# Nanobody variants against a Staphylococcaceae acylphosphatase

The surface this nanobody covers on Staphylococcaceae acylphosphatase runs from a partly hydrophobic helical face, across a proline-bearing loop, to a strand with backbone groups available for hydrogen bonding. Every structure and effect on binding described here is computed, not measured.

Target sequence: MNGKHIKVFGRVQGVGFRFFTTQLAKKHKIVGTVENVRDYVEIYASGEEKQLSQFVNGVIQGVAPASVVENYTIEDTTLDEKTKHFKTL

Starting nanobody: QVQLVESGGALVQPGGSLRLSCAASGFTVSSYNMRWYRQAPGKEREWVAGITGAGGFTSYEDSVKGRFTISRDDARNTVYLQMNSLKPEDTAVYYCAKANPYPGGGNSLYWGQGTQVTVSS

Numbering is sequential along each chain, not an antibody scheme. The parent is the best design so far, beginning with the starting nanobody.

## N33E + S59A + G105N

N33E + S59A + G105N ranks lower than the parent. Binder Asn33 in CDR1 hydrogen-bonds to target Gln61 and Gly62, Ser59 in CDR2 rests on target Pro65, and Gly105 in CDR3 pairs backbones with target Tyr72. The variant has no reliable pose, but glutamate cannot donate hydrogen bonds as asparagine does, which may contribute.

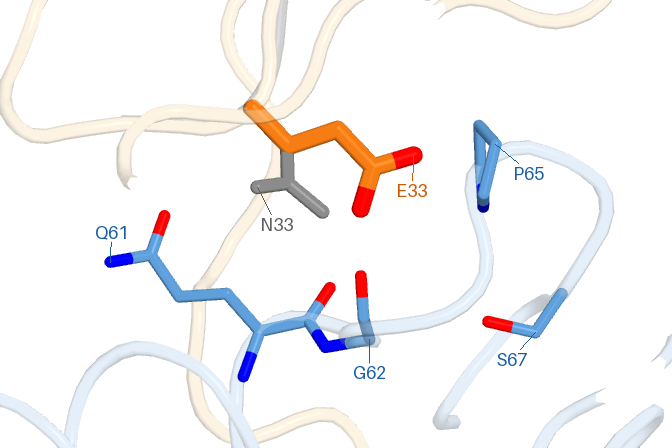
N33E overlaid on the parent's pose near target Gln61 and Gly62, with the old side chain gray, the new orange and target residues blue. Each close-up shows one of several predicted models, with close polar atoms joined by dashes; the text follows the consensus of the predictions, so the two can differ.

## F57L + S59K + Y102K

With F57L + S59K + Y102K, the design ranks lower and its placement is uncertain. The parent's CDR2 Phe57 lies against target Phe20, Val63 and Pro65, while its CDR3 Tyr102 makes a backbone hydrogen bond to target Tyr72. Leucine may cover that hydrophobic patch less fully than a ring.

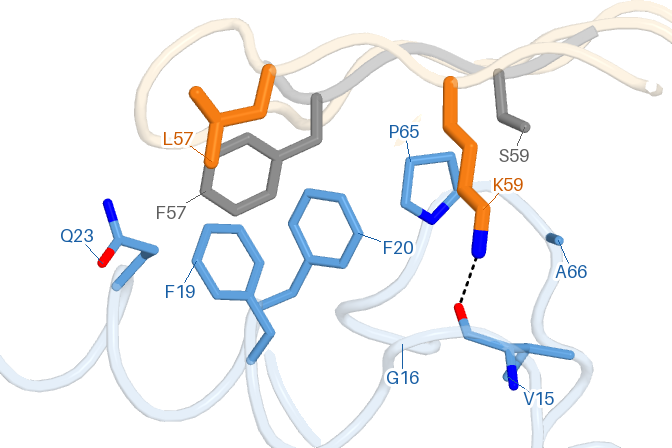
F57L + S59K near target Phe20, Gln23 and Pro65.

## T52V + P103A + G105A

The parent ranks above T52V + P103A + G105A, which lacks a dependable pose. Valine removes the hydroxyl of binder Thr52 beside target Pro65. Binder Pro103 has no steady contact, but replacing it along with Gly105 could reshape CDR3.

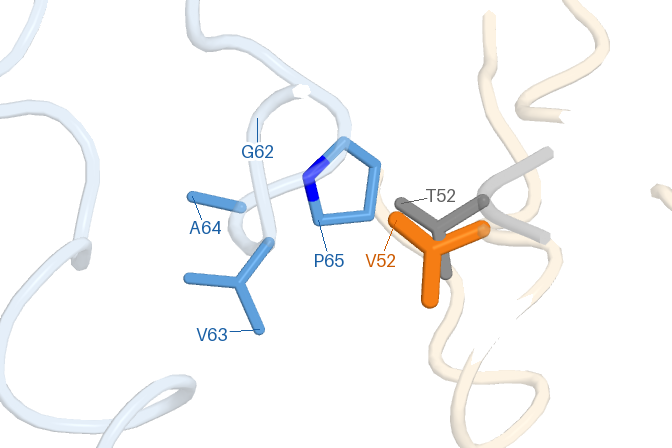
T52V beside the target loop from Gly62 to Pro65.

## A54L + G55L + G105P

A54L + G55L + G105P ranks lower and cannot be placed reliably. In CDR2, Ala54 meets target Leu24 and Gly55 grazes target Leu24 and Lys27, so leucines may crowd the helix. Proline also constrains the binder backbone that pairs with target Tyr72.

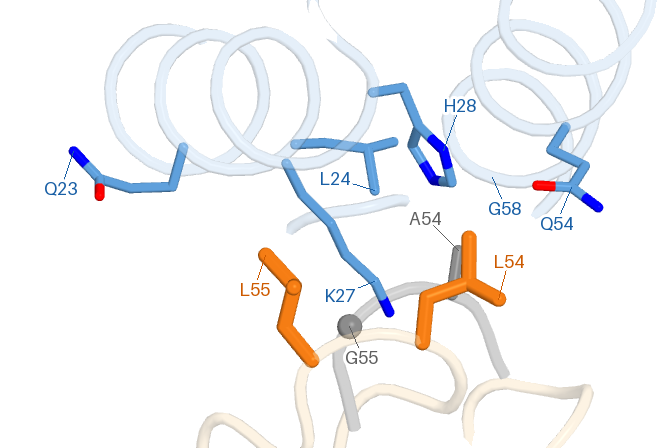
A54L + G55L near target Leu24 and Lys27.

## F57H + Y102I + N107V

Combining F57H + Y102I + N107V lowers the rank and leaves the pose unresolved. Binder Asn107 in CDR3 hydrogen-bonds to the backbone of target Ile60 and Val69, which a valine side chain cannot do. Histidine also offers the hydrophobic patch a more polar ring, so either change could matter.

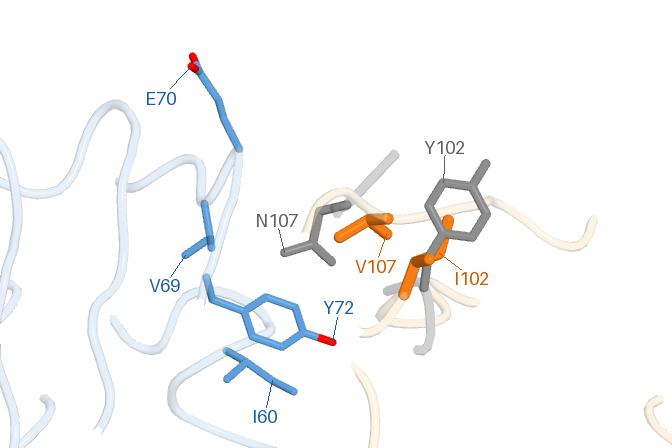
Y102I + N107V near target Ile60, Val69 and Tyr72.

## R35H + G55Y + S59Y

R35H + G55Y + S59Y ranks below the parent, without a trustworthy pose. Histidine probably cannot reach the target Ser67 backbone as CDR1 Arg35 does, and the tyrosines add bulk near the target's helix and Pro65. The cause is not isolated.

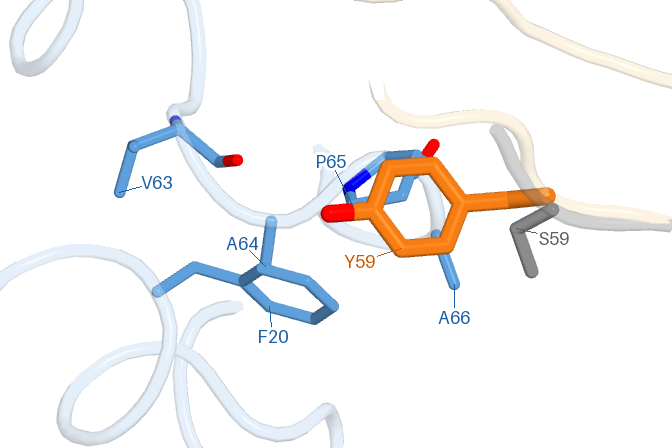
S59Y overlaid on the parent's pose near target Phe20 and Pro65.

## Y32N + S59N + N107F

Y32N + S59N + N107F ranks higher and becomes the parent. Binder Phe107 packs against target Val68, replacing hydrogen bonds to target Ile60, Val69 and Glu70. Binder Asn59 stays on target Pro65, while Asn32 in CDR1 gives up tyrosine's faint contact with target Gln61.

Elsewhere, binder Phe57 gains contact with target Gln23, and the binder's Gly104 backbone bonds to target Tyr72, although binder Ser31 and Asn33 lose contacts with Gln61. The new hydrophobic packing may help offset those losses, but no single change can take the credit.

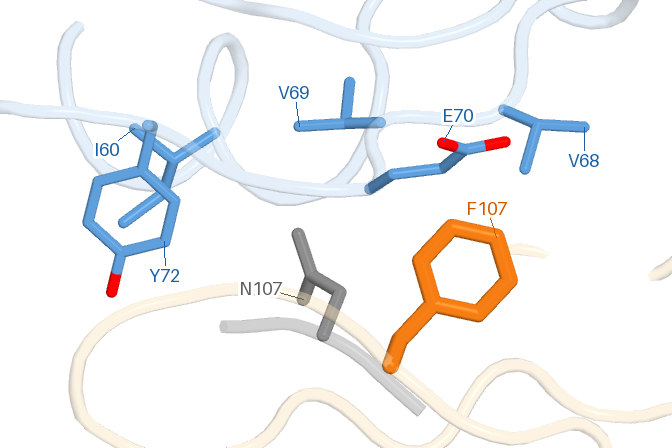
N107F near target Val68, Val69 and Glu70.

## G50A + G106A + F107M

G50A + G106A + F107M ranks far lower, with no settled pose. Binder Gly50 skims target Pro65, and binder Gly106 pairs backbones with target Glu70. Added methyl groups could disturb these close approaches, while methionine replaces the ring on target Val68 with a flexible chain.

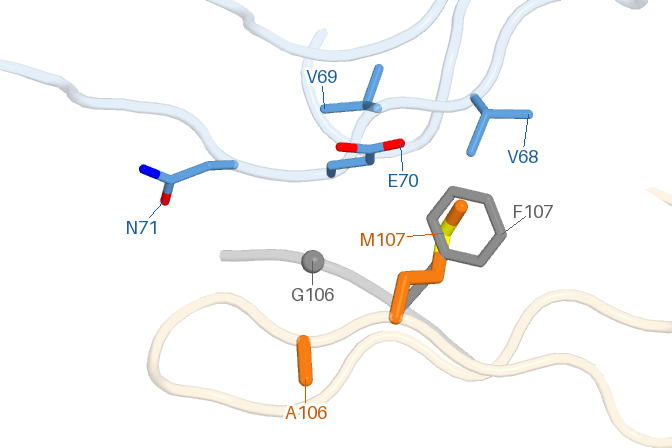
G106A + F107M overlaid on the parent's pose near target Val68 and Glu70.

## G55Y + F57M + P103Y

The rank falls sharply with G55Y + F57M + P103Y, and placement is unreliable. Binder Phe57 spans target Phe20, Gln23, Leu24, Val63 and Pro65, a breadth methionine may not match. The tyrosines enlarge positions that only brush the target's helix and Tyr72.

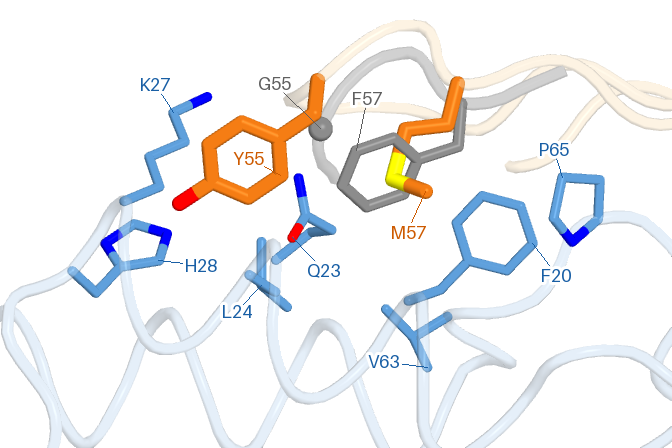
G55Y + F57M overlaid on the parent's pose near target Phe20, Leu24 and Lys27.

## P101V + Y102G + F107N

P101V + Y102G + F107N ranks higher and is carried forward. In CDR3, Pro101 rests on target Gln61, whereas Val101 bonds to it through the backbone and packs against target Val69 and Tyr72. Binder Gly102 lightly touches Tyr72, and the restored Asn107 keeps the contact with target Val68.

Valine frees a backbone NH and supplies a branched hydrophobic side chain, a plausible source of the gain, though the other changes may share in it.

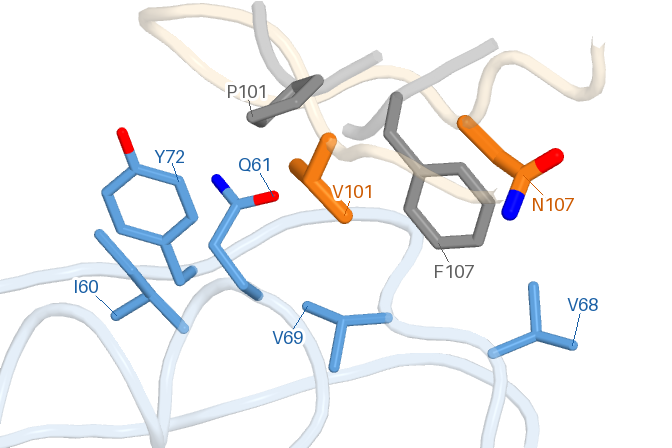
P101V + F107N near target Gln61, Val68, Val69 and Tyr72.

## F57I + N59V + P103H

F57I + N59V + P103H ranks far below the parent and yields no credible pose. Binder Phe57 and Asn59 both lie on target Pro65, where beta-branched replacements may fit poorly. Binder Pro103 only grazes target Tyr72 but could help shape CDR3.

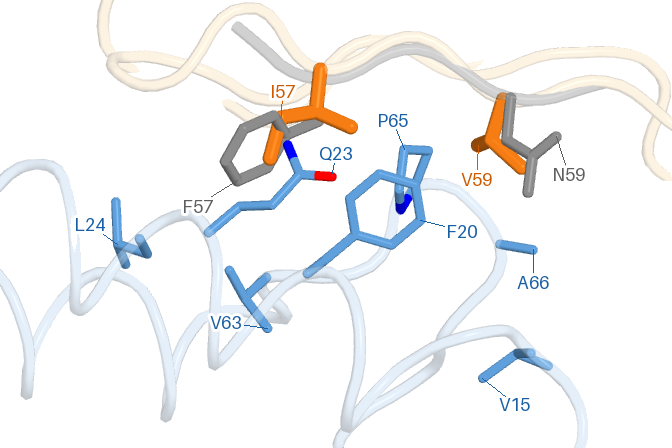
F57I + N59V overlaid on the parent's pose near target Phe20 and Pro65.

## T52A + N59S + V101P

T52A + N59S + V101P ranks much lower, its pose undetermined. Binder positions 52 and 59 both shrink beside target Pro65. Returning to proline removes the backbone NH of binder Val101 and may cost its packing on target Val69 and Tyr72.

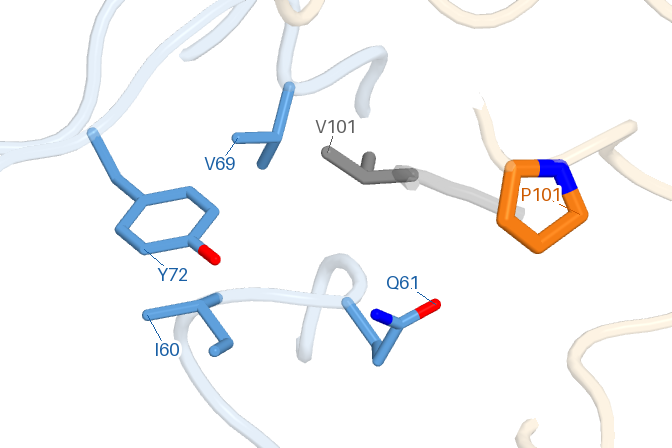
V101P overlaid on the parent's pose near target Gln61, Val69 and Tyr72.

## I51M + V101L + G105I

A far lower rank follows I51M + V101L + G105I, with no clear placement. Binder Ile51 has no steady target contact. Leucine may overfill the space around binder Val101, and isoleucine may obstruct binder Gly105's approach to target Glu70 through Tyr72.

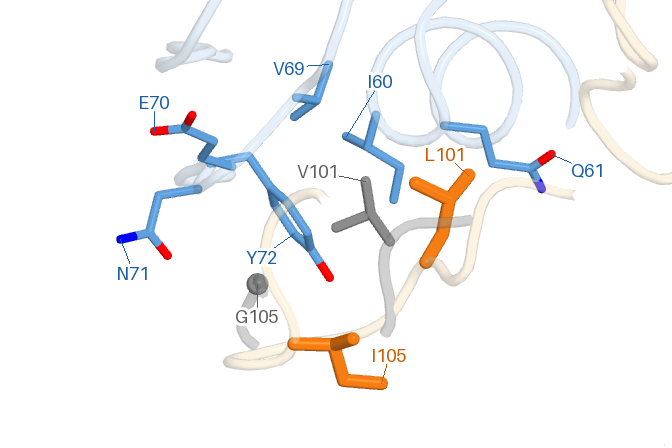
V101L + G105I near target Gln61, Glu70 and Tyr72.

## R35S + N59S + G106K

R35S + N59S + G106K ranks higher and takes over as parent. Binder Ser35 loses arginine's bond to target Ser67, and binder Lys106 only skims the strand where glycine pairs with target Glu70. Binder Ser59 remains on target Pro65.

These local contacts do not explain the gain, which may come from a shift in fit. Binder Asn33 regains packing and a backbone bond with target Gln61, while binder Val101 picks up target Ile60 but loses its Gln61 bond and Val69 packing.

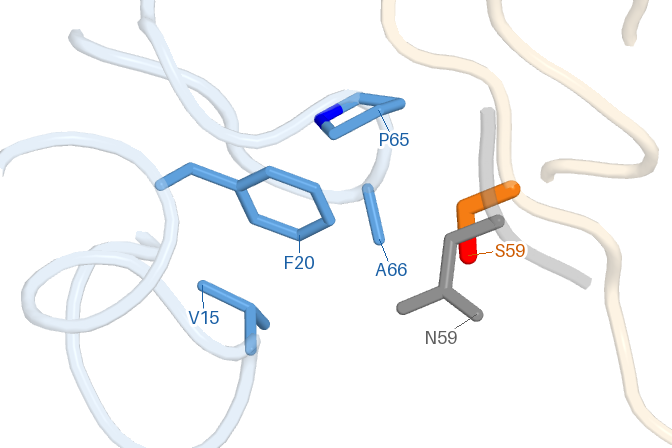
N59S near target Phe20, Pro65 and Ala66.

## N33L + S59L + V101A

N33L + S59L + V101A ranks far lower. Binder Leu33 touches target Gly62 and Pro65 but lacks asparagine's hydrogen bonds, and binder Leu59 stays on Pro65. Binder Ala101 loses valine's packing on target Ile60, Gln61 and Tyr72, and the bond from binder Gly102 to Tyr72 disappears. Hydrophobic contact at position 33 seems unable to compensate.

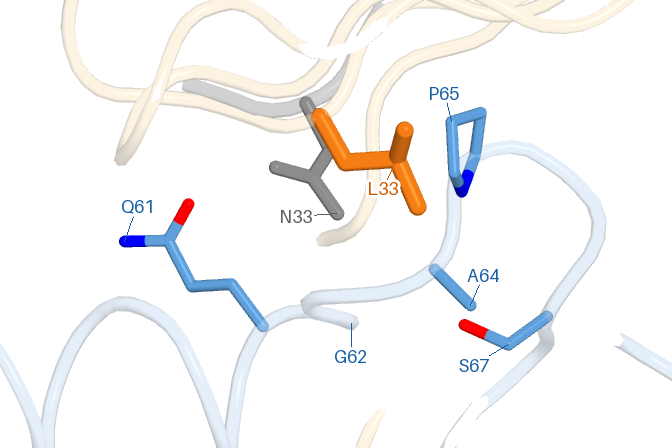
N33L near target Gln61, Gly62 and Pro65.

## G55Y + S59V + G105K

The parent ranks far above G55Y + S59V + G105K, whose pose is uncertain. Binder Gly55 by the target helix and Gly105 by the strand both acquire large side chains, and valine replaces serine on target Pro65. Disrupted backbone pairing with target Tyr72 is one possible cost.

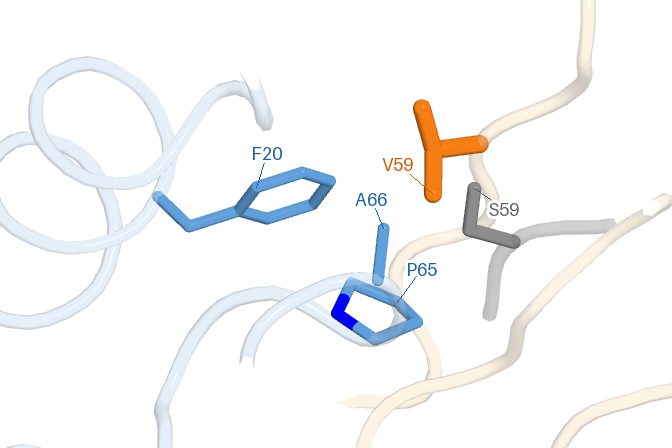
S59V near target Phe20, Pro65 and Ala66.

## N32Y + F57Y + N107A

N32Y + F57Y + N107A ranks much lower and adopts a different pose. Binder Tyr57 meets target Thr22 instead of the hydrophobic patch, while binder Ala107 leaves the strand for target Phe20, Val63 and Pro65. Binder Tyr32 has no steady contact. Losing the side-chain bonds of Asn107 may release CDR3.

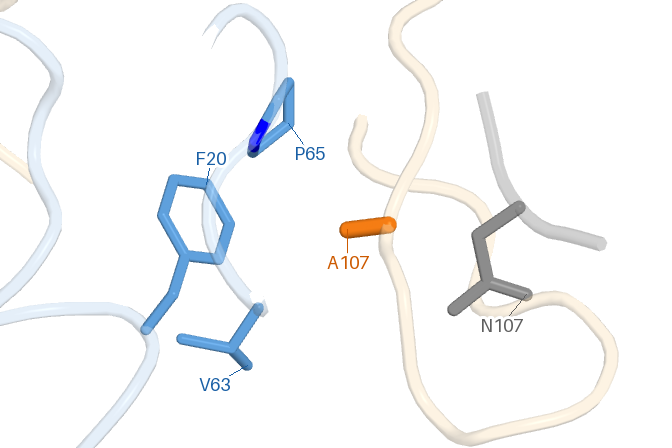
N107A near target Phe20, Val63 and Pro65, with the parent overlaid on the new pose.

## S31F + F57P + K106R

With S31F + F57P + K106R, the design ranks far lower and has no dependable placement. Proline removes the ring of binder Phe57 and may distort CDR2. Phenylalanine adds bulk where the CDR1 Ser31 backbone bonds to target Gln61, while arginine preserves the charge near target Glu70.

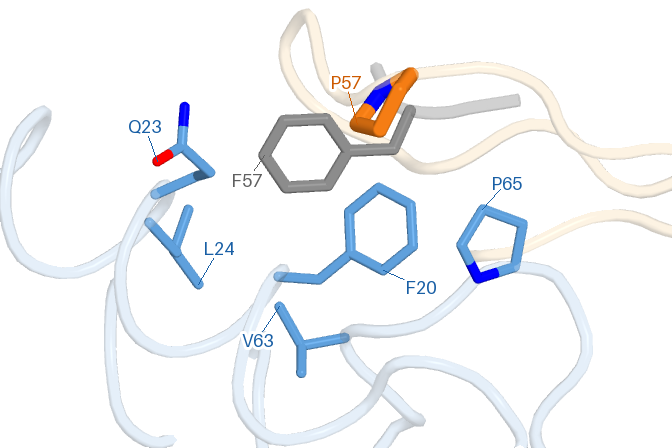
F57P overlaid on the parent's pose near target Phe20, Val63 and Pro65.

## N32T + N33Q + V101W

N32T + N33Q + V101W ranks far lower and sits differently on the target. Binder Gln33 moves from target Gln61 and Gly62 to Phe19 and Gln23, and binder Trp101 lands on target Phe20, Gln23, Leu24 and Val63. Binder Thr32 makes no lasting contact. Tryptophan may be too large for valine's site.

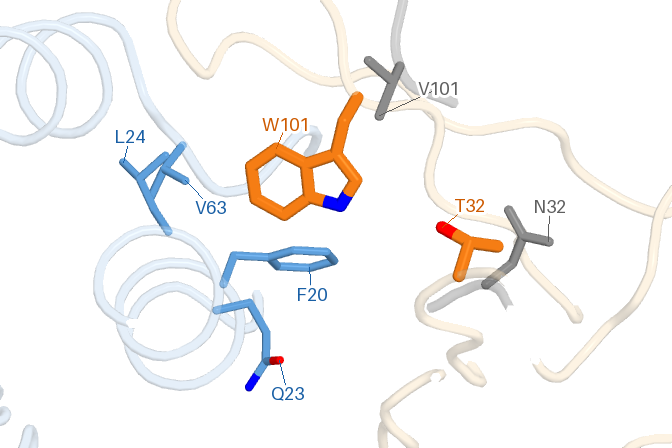
N32T + V101W with target Phe20, Gln23, Leu24 and Val63, the parent overlaid on the new pose.

## Y32N + R35S + P101V + Y102G + G106K

The best design is the parent produced by R35S + N59S + G106K. It ranks far higher than the start, with moderate confidence in its predicted interface. Its net changes are Y32N + R35S + P101V + Y102G + G106K, since binder Ser59 and Asn107 are both restored.

Final sequence: QVQLVESGGALVQPGGSLRLSCAASGFTVSSNNMSWYRQAPGKEREWVAGITGAGGFTSYEDSVKGRFTISRDDARNTVYLQMNSLKPEDTAVYYCAKANVGPGGKNSLYWGQGTQVTVSS

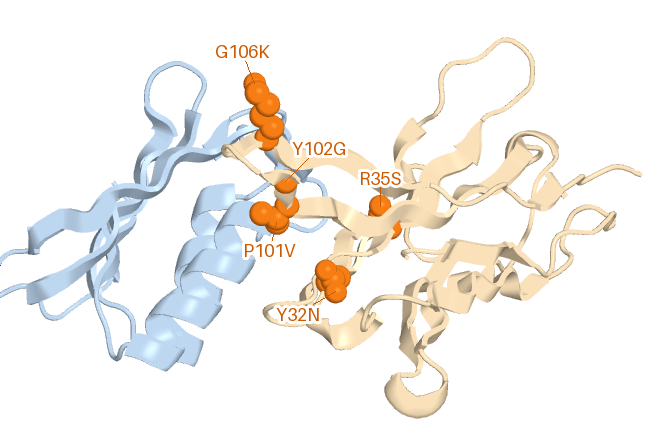
The final complex, with the target pale blue, the binder pale orange and side chains that differ from the start as orange spheres.

## What this target wants

The predictions favor phenylalanine at binder position 57, covering target Phe20, Gln23, Val63 and Pro65. Compact Thr52 and Ser59 join the binder's framework Trp47 around Pro65, and binder Ala54 meets target Leu24. At binder position 101, a modest hydrophobic side chain, valine, suits target Ile60, Gln61 and Tyr72.

For the target's exposed backbone, they favor short amides: binder Asn33 at target Gln61 and Gly62, and binder Asn107 at target Ile60 and Val69, although Phe107 also appears in a higher-ranking variant. The backbone of binder Gly102, Gly105 and Asn107 supplies further hydrogen bonds along the strand.

They disfavor replacing binder Phe57, Asn33 or Gly105, enlarging Gly55, or resizing Val101. Every such variant ranks lower, but each carries other changes too, so these preferences remain inferences.